# Designing a minibinder against a Kocuria DNA-binding protein

The target is a DNA-binding protein from Kocuria.

Target sequence: MGDVVKFPAPEASSDLLWRESVGETLREERLDRGERIADVASRAGVAPQYLSEIERGRKDPSSEIFSAVAGALDLTVGEVARRAASNVDRGSLCLAA

Starting binder: SRERDLRAFFRPFHGEMLRRRMAVAEEAIRKGMSRKEIERLMEEYGVNISPFLRMIFIELILQ

A model of the two together, with the target as the first chain:
Amino acid sequence: MGDVVKFPAPEASSDLLWRESVGETLREERLDRGERIADVASRAGVAPQYLSEIERGRKDPSSEIFSAVAGALDLTVGEVARRAASNVDRGSLCLAA
Amino acid sequence: SRERDLRAFFRPFHGEMLRRRMAVAEEAIRKGMSRKEIERLMEEYGVNISPFLRMIFIELILQ
């Protein structure tokens, strides 16, 4: 079964890394603001459990949903992406440094 | 900076996939492409990444 997969390992590990970094960025901002998941989710128009899953890197939100969540925290998608990139560069895979 | 952020985005990629993504970013920056133009360029170059990673990549290019 494993040898029938011919394309390279998918971007799954990169996708997970980025989902986790973005989620952590959103969670850090929410906590810095002293806000609850329910409050941010209400402003973003999503269910609280869905926001919780985004924060844990378990969901691929649409661009619309991601923009709404970022906006609920007074961040643009670009600001979240830049902060997430800093986290990726700094921490997730750099254990041997 | 945009360079540092794109370097972080490229870090897990190797070989042809890395070259394609770098080529997209280089051309998009050089030509000042819009979001939709970058999306079309990614299709042209055969860059096949998840919608989430596509959104991140484009935002890093446009910053």

All structures and binding effects described here come from computer modelling, not from measurement.

## Helix 4 and the surface around the target's Trp18

The first step is I56M. Ile56, on the binder's fourth helix, rests against the target's Trp18 and Ala81. The mutation is predicted to be deleterious, so the starting design remains the parent, the one on which new mutations are made. Methionine keeps both contacts and also reaches the target's Phe66, but its flexible chain probably fits the space less snugly than branched isoleucine.

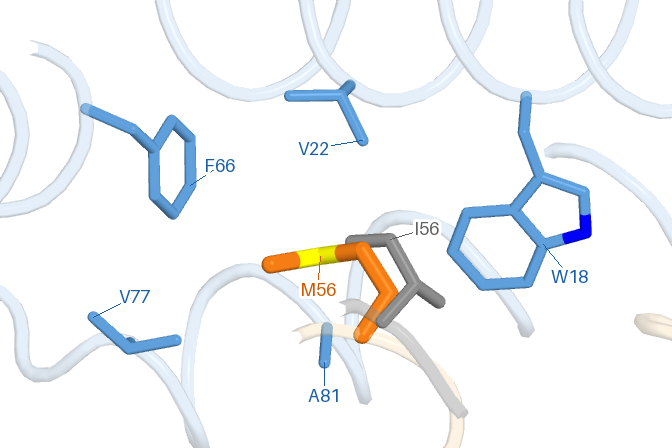
I56M, with the old side chain in gray, the new one in orange, and the target's Trp18, Val22, Phe66, Val77 and Ala81 in blue. Each close-up shows one of several predicted models, with close polar atoms joined by dashes; the description keeps to bonds found in a majority of the models.

Next come R11W and L53Q together. The binder's Arg11, on helix 1, hydrogen-bonds to the target backbone at Val88 and Asp89, while Leu53, on helix 4, lies against the target's Ser14, Asp15 and Trp18. Predicted binding is much weaker, and both mutations are dropped. The model finds no reliable placement for this binder. Losing the hydrogen bonds or putting a polar group beside Trp18 could each be costly, and this step cannot separate them.

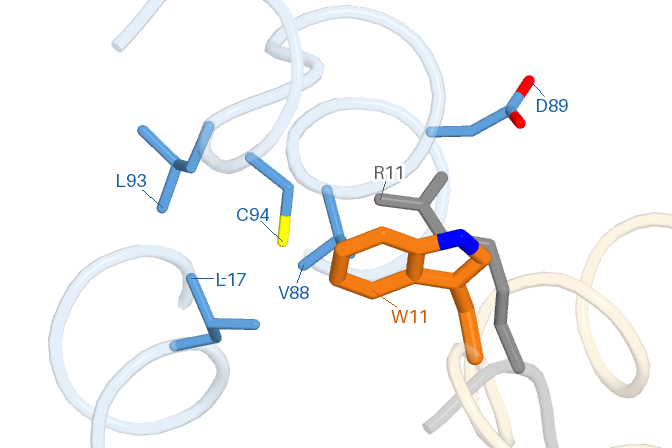
R11W near the target's Leu17, Val88, Asp89, Leu93 and Cys94.

L53Y changes only the leucine that meets the target's Ser14, Asp15 and Trp18. It underperforms in silico and is set aside. The bound arrangement is again uncertain, though tyrosine may simply be too bulky for the space leucine fills.

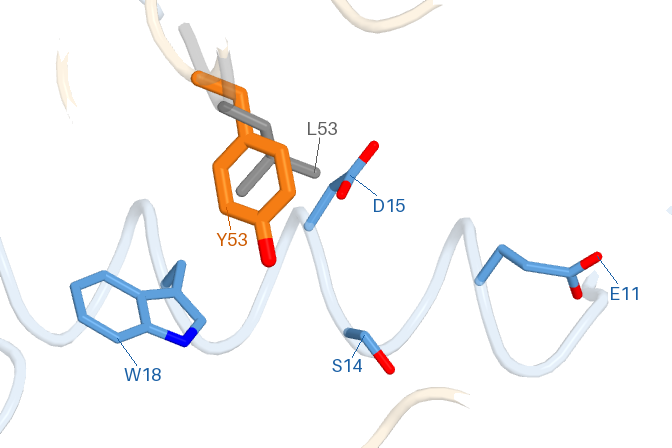
L53Y with the target's Glu11, Ser14, Asp15 and Trp18.

M55Q replaces a helix 4 methionine that touches the target's Ser63 and Phe66. The predicted effect is neutral, and the parent keeps Met55. Glutamine gives up Phe66 but hydrogen-bonds to Ser63 and touches the target's Val77. This looks like an even trade between side chains of similar length.

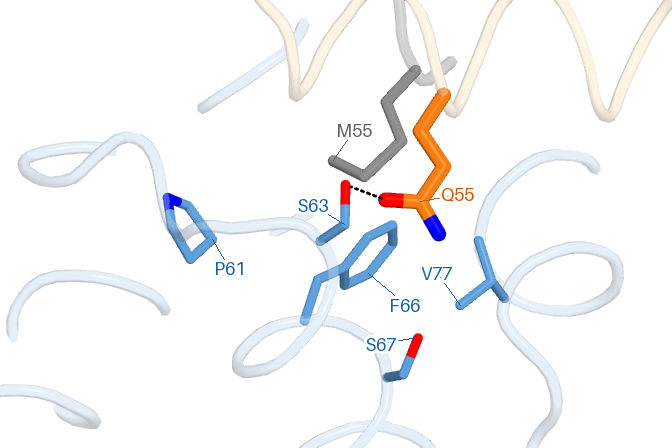
M55Q among the target's Pro61, Ser63, Phe66, Ser67 and Val77.

Farther along the helix, L60M alters a leucine that sits against the target's Ala81 and Arg82. Predicted binding is weaker, so leucine stays. There is no trustworthy structure to inspect, but as at position 56, a branched side chain may fit better than a flexible one.

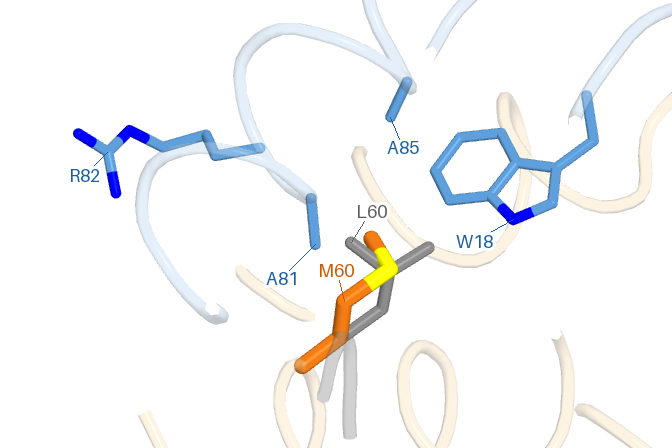
L60M beside the target's Trp18, Ala81, Arg82 and Ala85.

I56N returns to the isoleucine that contacts the target's Trp18 and Ala81. The variant underperforms the parent in silico and is discarded. Asparagine hydrogen-bonds to Trp18 but leaves Ala81. Elsewhere, the binder's Ala8 and Leu60 pick up the target's Val88 and Trp18, respectively, while Arg11 loses its bond to Asp89. A hydrogen bond probably cannot repay the cost of burying an amide here. Together with I56M, this suggests the site favors both isoleucine's shape and its hydrophobicity.

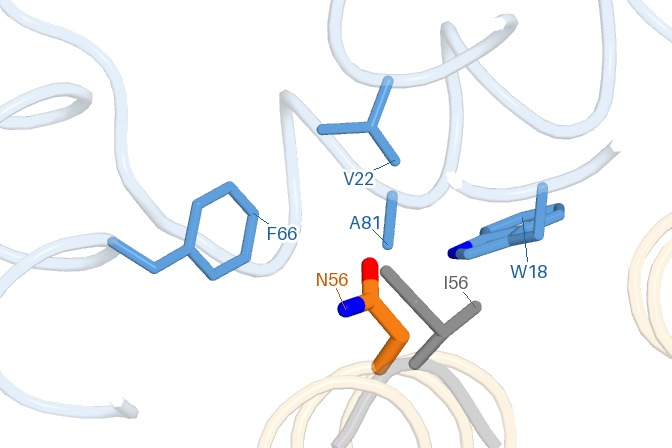
I56N with the target's Trp18, Val22, Phe66 and Ala81.

## The loops facing the target's Asp15 and Ser14

S50D changes a loop serine just before helix 4, which hydrogen-bonds to the target's Asp15. The predicted effect is negative, and serine is retained. The new carboxylate sits close to the target's Asp15 and Asp60, so repulsion likely replaces a favorable bond. The binder's Arg11 also loses its link to the Asp89 backbone.

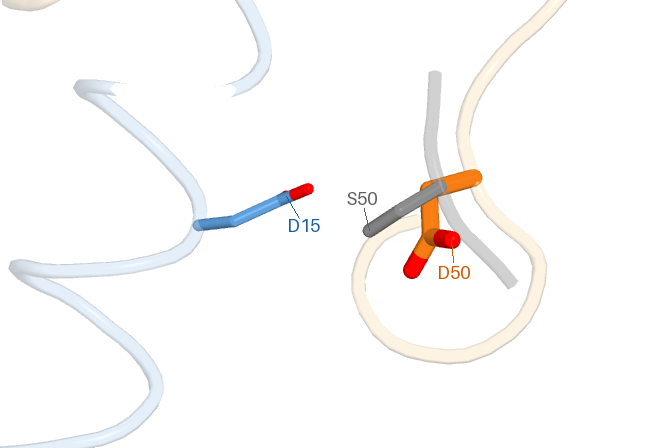
S50D next to the target's Asp15.

The next step pairs P12K with G32R. Pro12, in the loop after the binder's first helix, touches the target's Ser14, whereas Gly32, in another loop, has no lasting contact with the target. The pair outperforms the parent in silico, and both are carried forward. Lys12 keeps Ser14 and extends to the target's Leu17, while Arg32 stays off the interface. The binder's Ala8 shifts from the target's Ala85 to Val88, and Arg11 lets go of Asp89. The hydrocarbon stretch of lysine may add useful packing, but neither mutation is tested alone, so neither can take the credit.

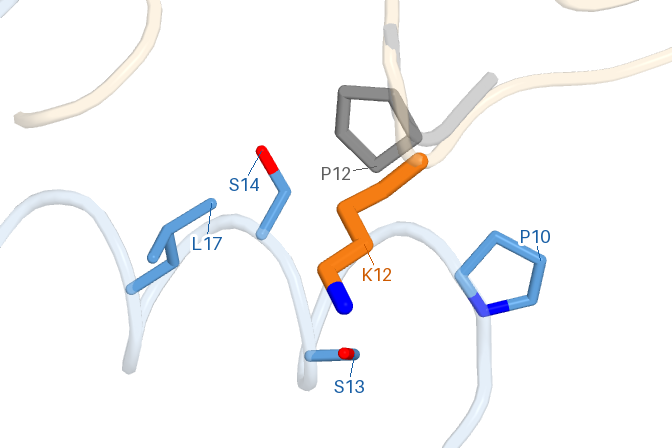
P12K with the target's Pro10, Ser13, Ser14 and Leu17.

## Position 55 and the helices behind the interface

M55N is made on this new parent, where Met55 lies against the target's Ser63, Phe66 and Val77. It is predicted to be strongly deleterious and is not kept. The model cannot settle on a bound structure. Since glutamine is tolerated here, polarity alone is an unlikely cause. Asparagine is one carbon shorter and less suited to a helix, and either could matter.

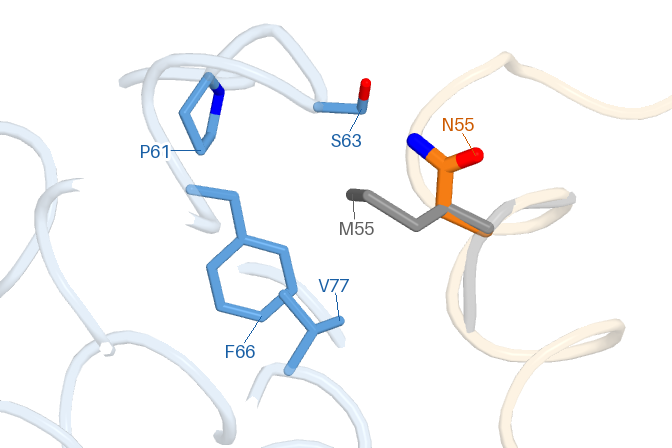
M55N laid onto the earlier design's pose, with the target's Pro61, Ser63, Phe66 and Val77.

E43K reverses a charge on the binder's helix 3, where Glu43 makes no persistent contact with the target. Predicted binding is stronger, and this variant becomes the parent. Lys43 does not reach the target either. Elsewhere, the binder's Arg4 now meets the target's Asp89 and Lys12 meets Ser13, while Arg11 leaves Ser92. The effect is presumably indirect, perhaps a small adjustment in how the binder's helices sit.

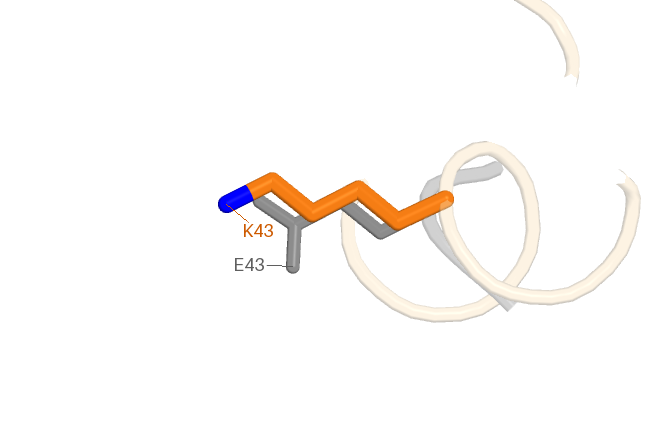
E43K, with no target residue close enough to be drawn.

A25S adds a hydroxyl to an alanine on helix 2, also away from the target. The predicted effect is strongly negative, so alanine stays. Ser25 makes no target contact, yet the binder's Lys12 loses the target's Ser13 and Ser14, and Ser50 loses its hydrogen bond to Asp15. Serine may unsettle the helix or its packing, displacing the loops that do bind.

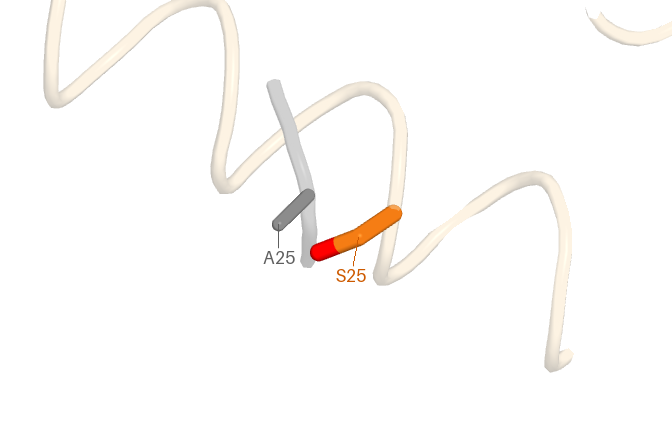
A25S, with no target residue in drawing range.

E44K and M55N are then combined. Glu44, on helix 3, is clear of the target, while Met55 contacts the target's Ser63, Phe66 and Val77. The double mutant underperforms by a wide margin in silico, and neither change is kept. No dependable complex emerges. M55N has already been costly alone, so this step says little about Lys44.

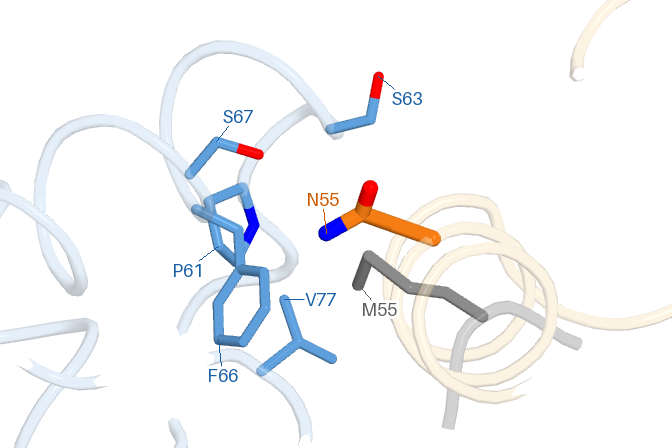
M55N with the target's Pro61, Ser63, Phe66, Ser67 and Val77.

M55N follows by itself on the parent carrying Lys43, replacing the same methionine against the target's Ser63, Phe66 and Val77. Predicted binding is far weaker, and Met55 remains. The binder's placement is again unresolved, so asparagine needs no help from E44K to produce such a loss.

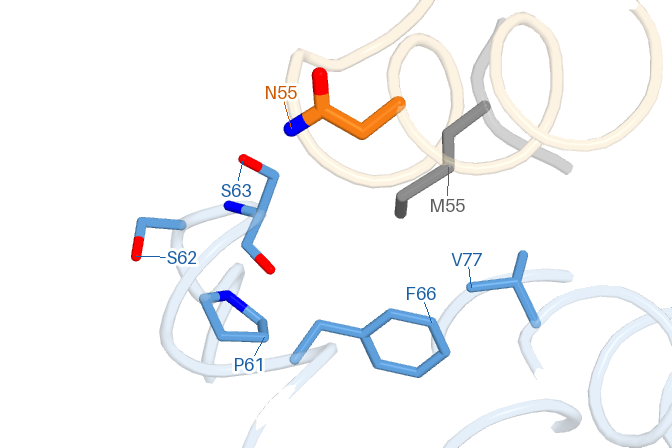
M55N near the target's Pro61, Ser62, Ser63, Phe66 and Val77.

## The edge at the target's Glu11, and position 55

R21N replaces an arginine on the binder's helix 2 that forms a salt bridge with the target's Glu11. The mutation is predicted to be beneficial and joins the parent. Asn21 has no stable contact with the target, and the binder's Met17 also comes away from the target's Pro10. These losses do not explain the gain, although a salt bridge at an exposed edge can be worth little when water competes for both charges.

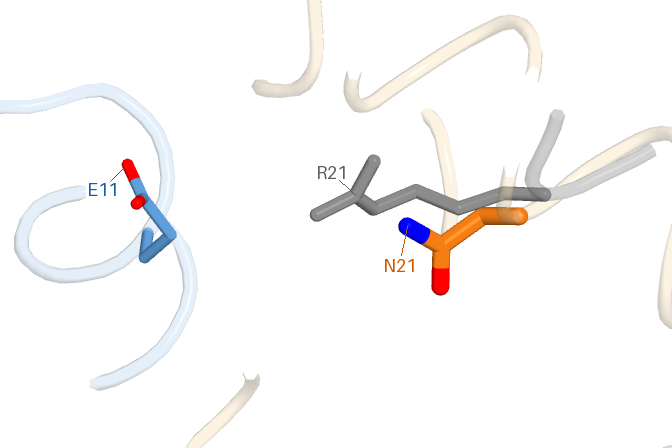
R21N and the target's Glu11.

With Asn21 in place, M55N again swaps out the methionine touching the target's Ser63, Phe66 and Val77. The predicted effect is strongly negative, and the parent is unchanged. Once more there is no reliable bound structure. The same result on different parents points to a problem with asparagine at this position.

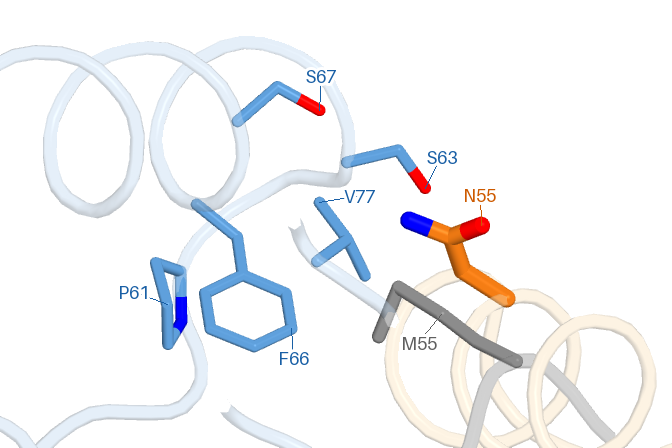
M55N surrounded by the target's Pro61, Ser63, Phe66, Ser67 and Val77.

## Binder positions away from the contact surface

F10Y adds a hydroxyl to a helix 1 phenylalanine that does not consistently touch the target. It is predicted to be neutral, and Phe10 stays. Tyrosine makes no steady contact either, and its ring probably fills the same role within the binder.

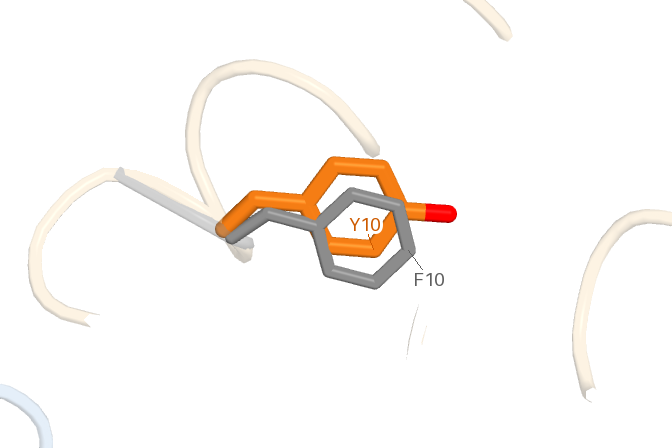
F10Y, with no target residue near enough to show.

E26D shortens a helix 2 glutamate that lies off the interface. The variant underperforms in silico and is left behind. Asp26 is also out of contact, so the interface offers no explanation. Aspartate forms helices less readily than glutamate, which may be the reason.

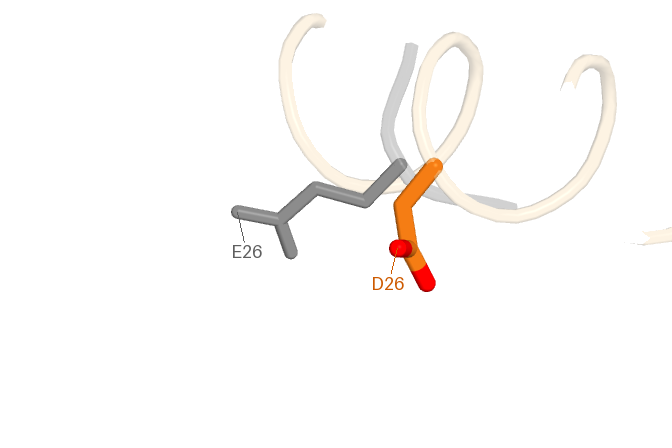
E26D, with no target residue close enough to appear.

E44K is now tried alone, at the helix 3 glutamate that has no regular target contact. Predicted binding is much weaker, so Glu44 is kept. Lys44 stays clear of the target, but the binder's Ala8 loses the target's Val88 and Phe13 loses Ser14. Glu44 may help hold the binder's shape. The same swap is favorable one position earlier, so overall charge cannot account for both results.

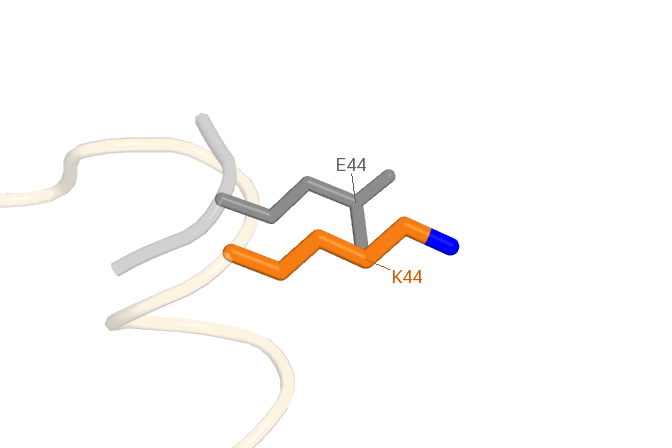
E44K, with no target residue nearby to draw.

## The whole interface

The best design carries P12K, R21N, G32R and E43K. It greatly outperforms the starting design in silico, and its interface is modelled with confidence.

Final binder: SRERDLRAFFRKFHGEMLRRNMAVAEEAIRKRMSRKEIERLMKEYGVNISPFLRMIFIELILQ

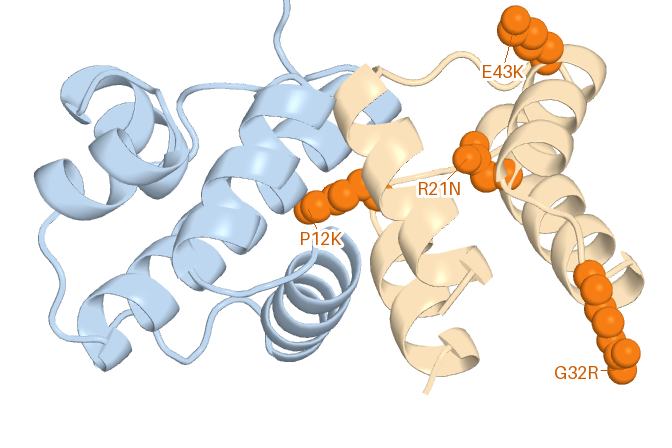
The final complex, with the target in pale blue, the binder in pale orange, and the side chains that differ from the start as orange spheres.

## What this target wants from a binder

The predictions favor a hydrophobic helix laid across the target's Trp18. The binder's Phe9, Phe52, Leu53 and Ile56 all touch that residue, and Phe52 also reaches the target's Arg19, Val22, Asp60, Pro61 and Phe66. Those two phenylalanines are never mutated, so their importance is inferred from structure alone. Branched aliphatic side chains are preferred at binder positions 53, 56 and 60, over tyrosine at 53, methionine or asparagine at 56, and methionine at 60. Position 55 accepts a long side chain, methionine or glutamine, while asparagine there is consistently disfavored.

Around this core, the predictions favor a neutral hydrogen-bond donor at binder position 50, facing the target's Asp15, and disfavor a negative charge there. In the final model, the binder's Arg4 forms a salt bridge with the target's Asp89, Arg11 bonds to the Val88 backbone, and Lys12 lies along Ser13, Ser14 and Leu17. The salt bridge to the target's Glu11 appears dispensable, with asparagine preferred at binder position 21.

Away from the target, the predictions favor Lys43 and keeping Ala25, Glu26 and Glu44. Serine at 25, aspartate at 26 and lysine at 44 all weaken predicted binding without touching the target, so the residues behind the interface deserve as much care as those within it.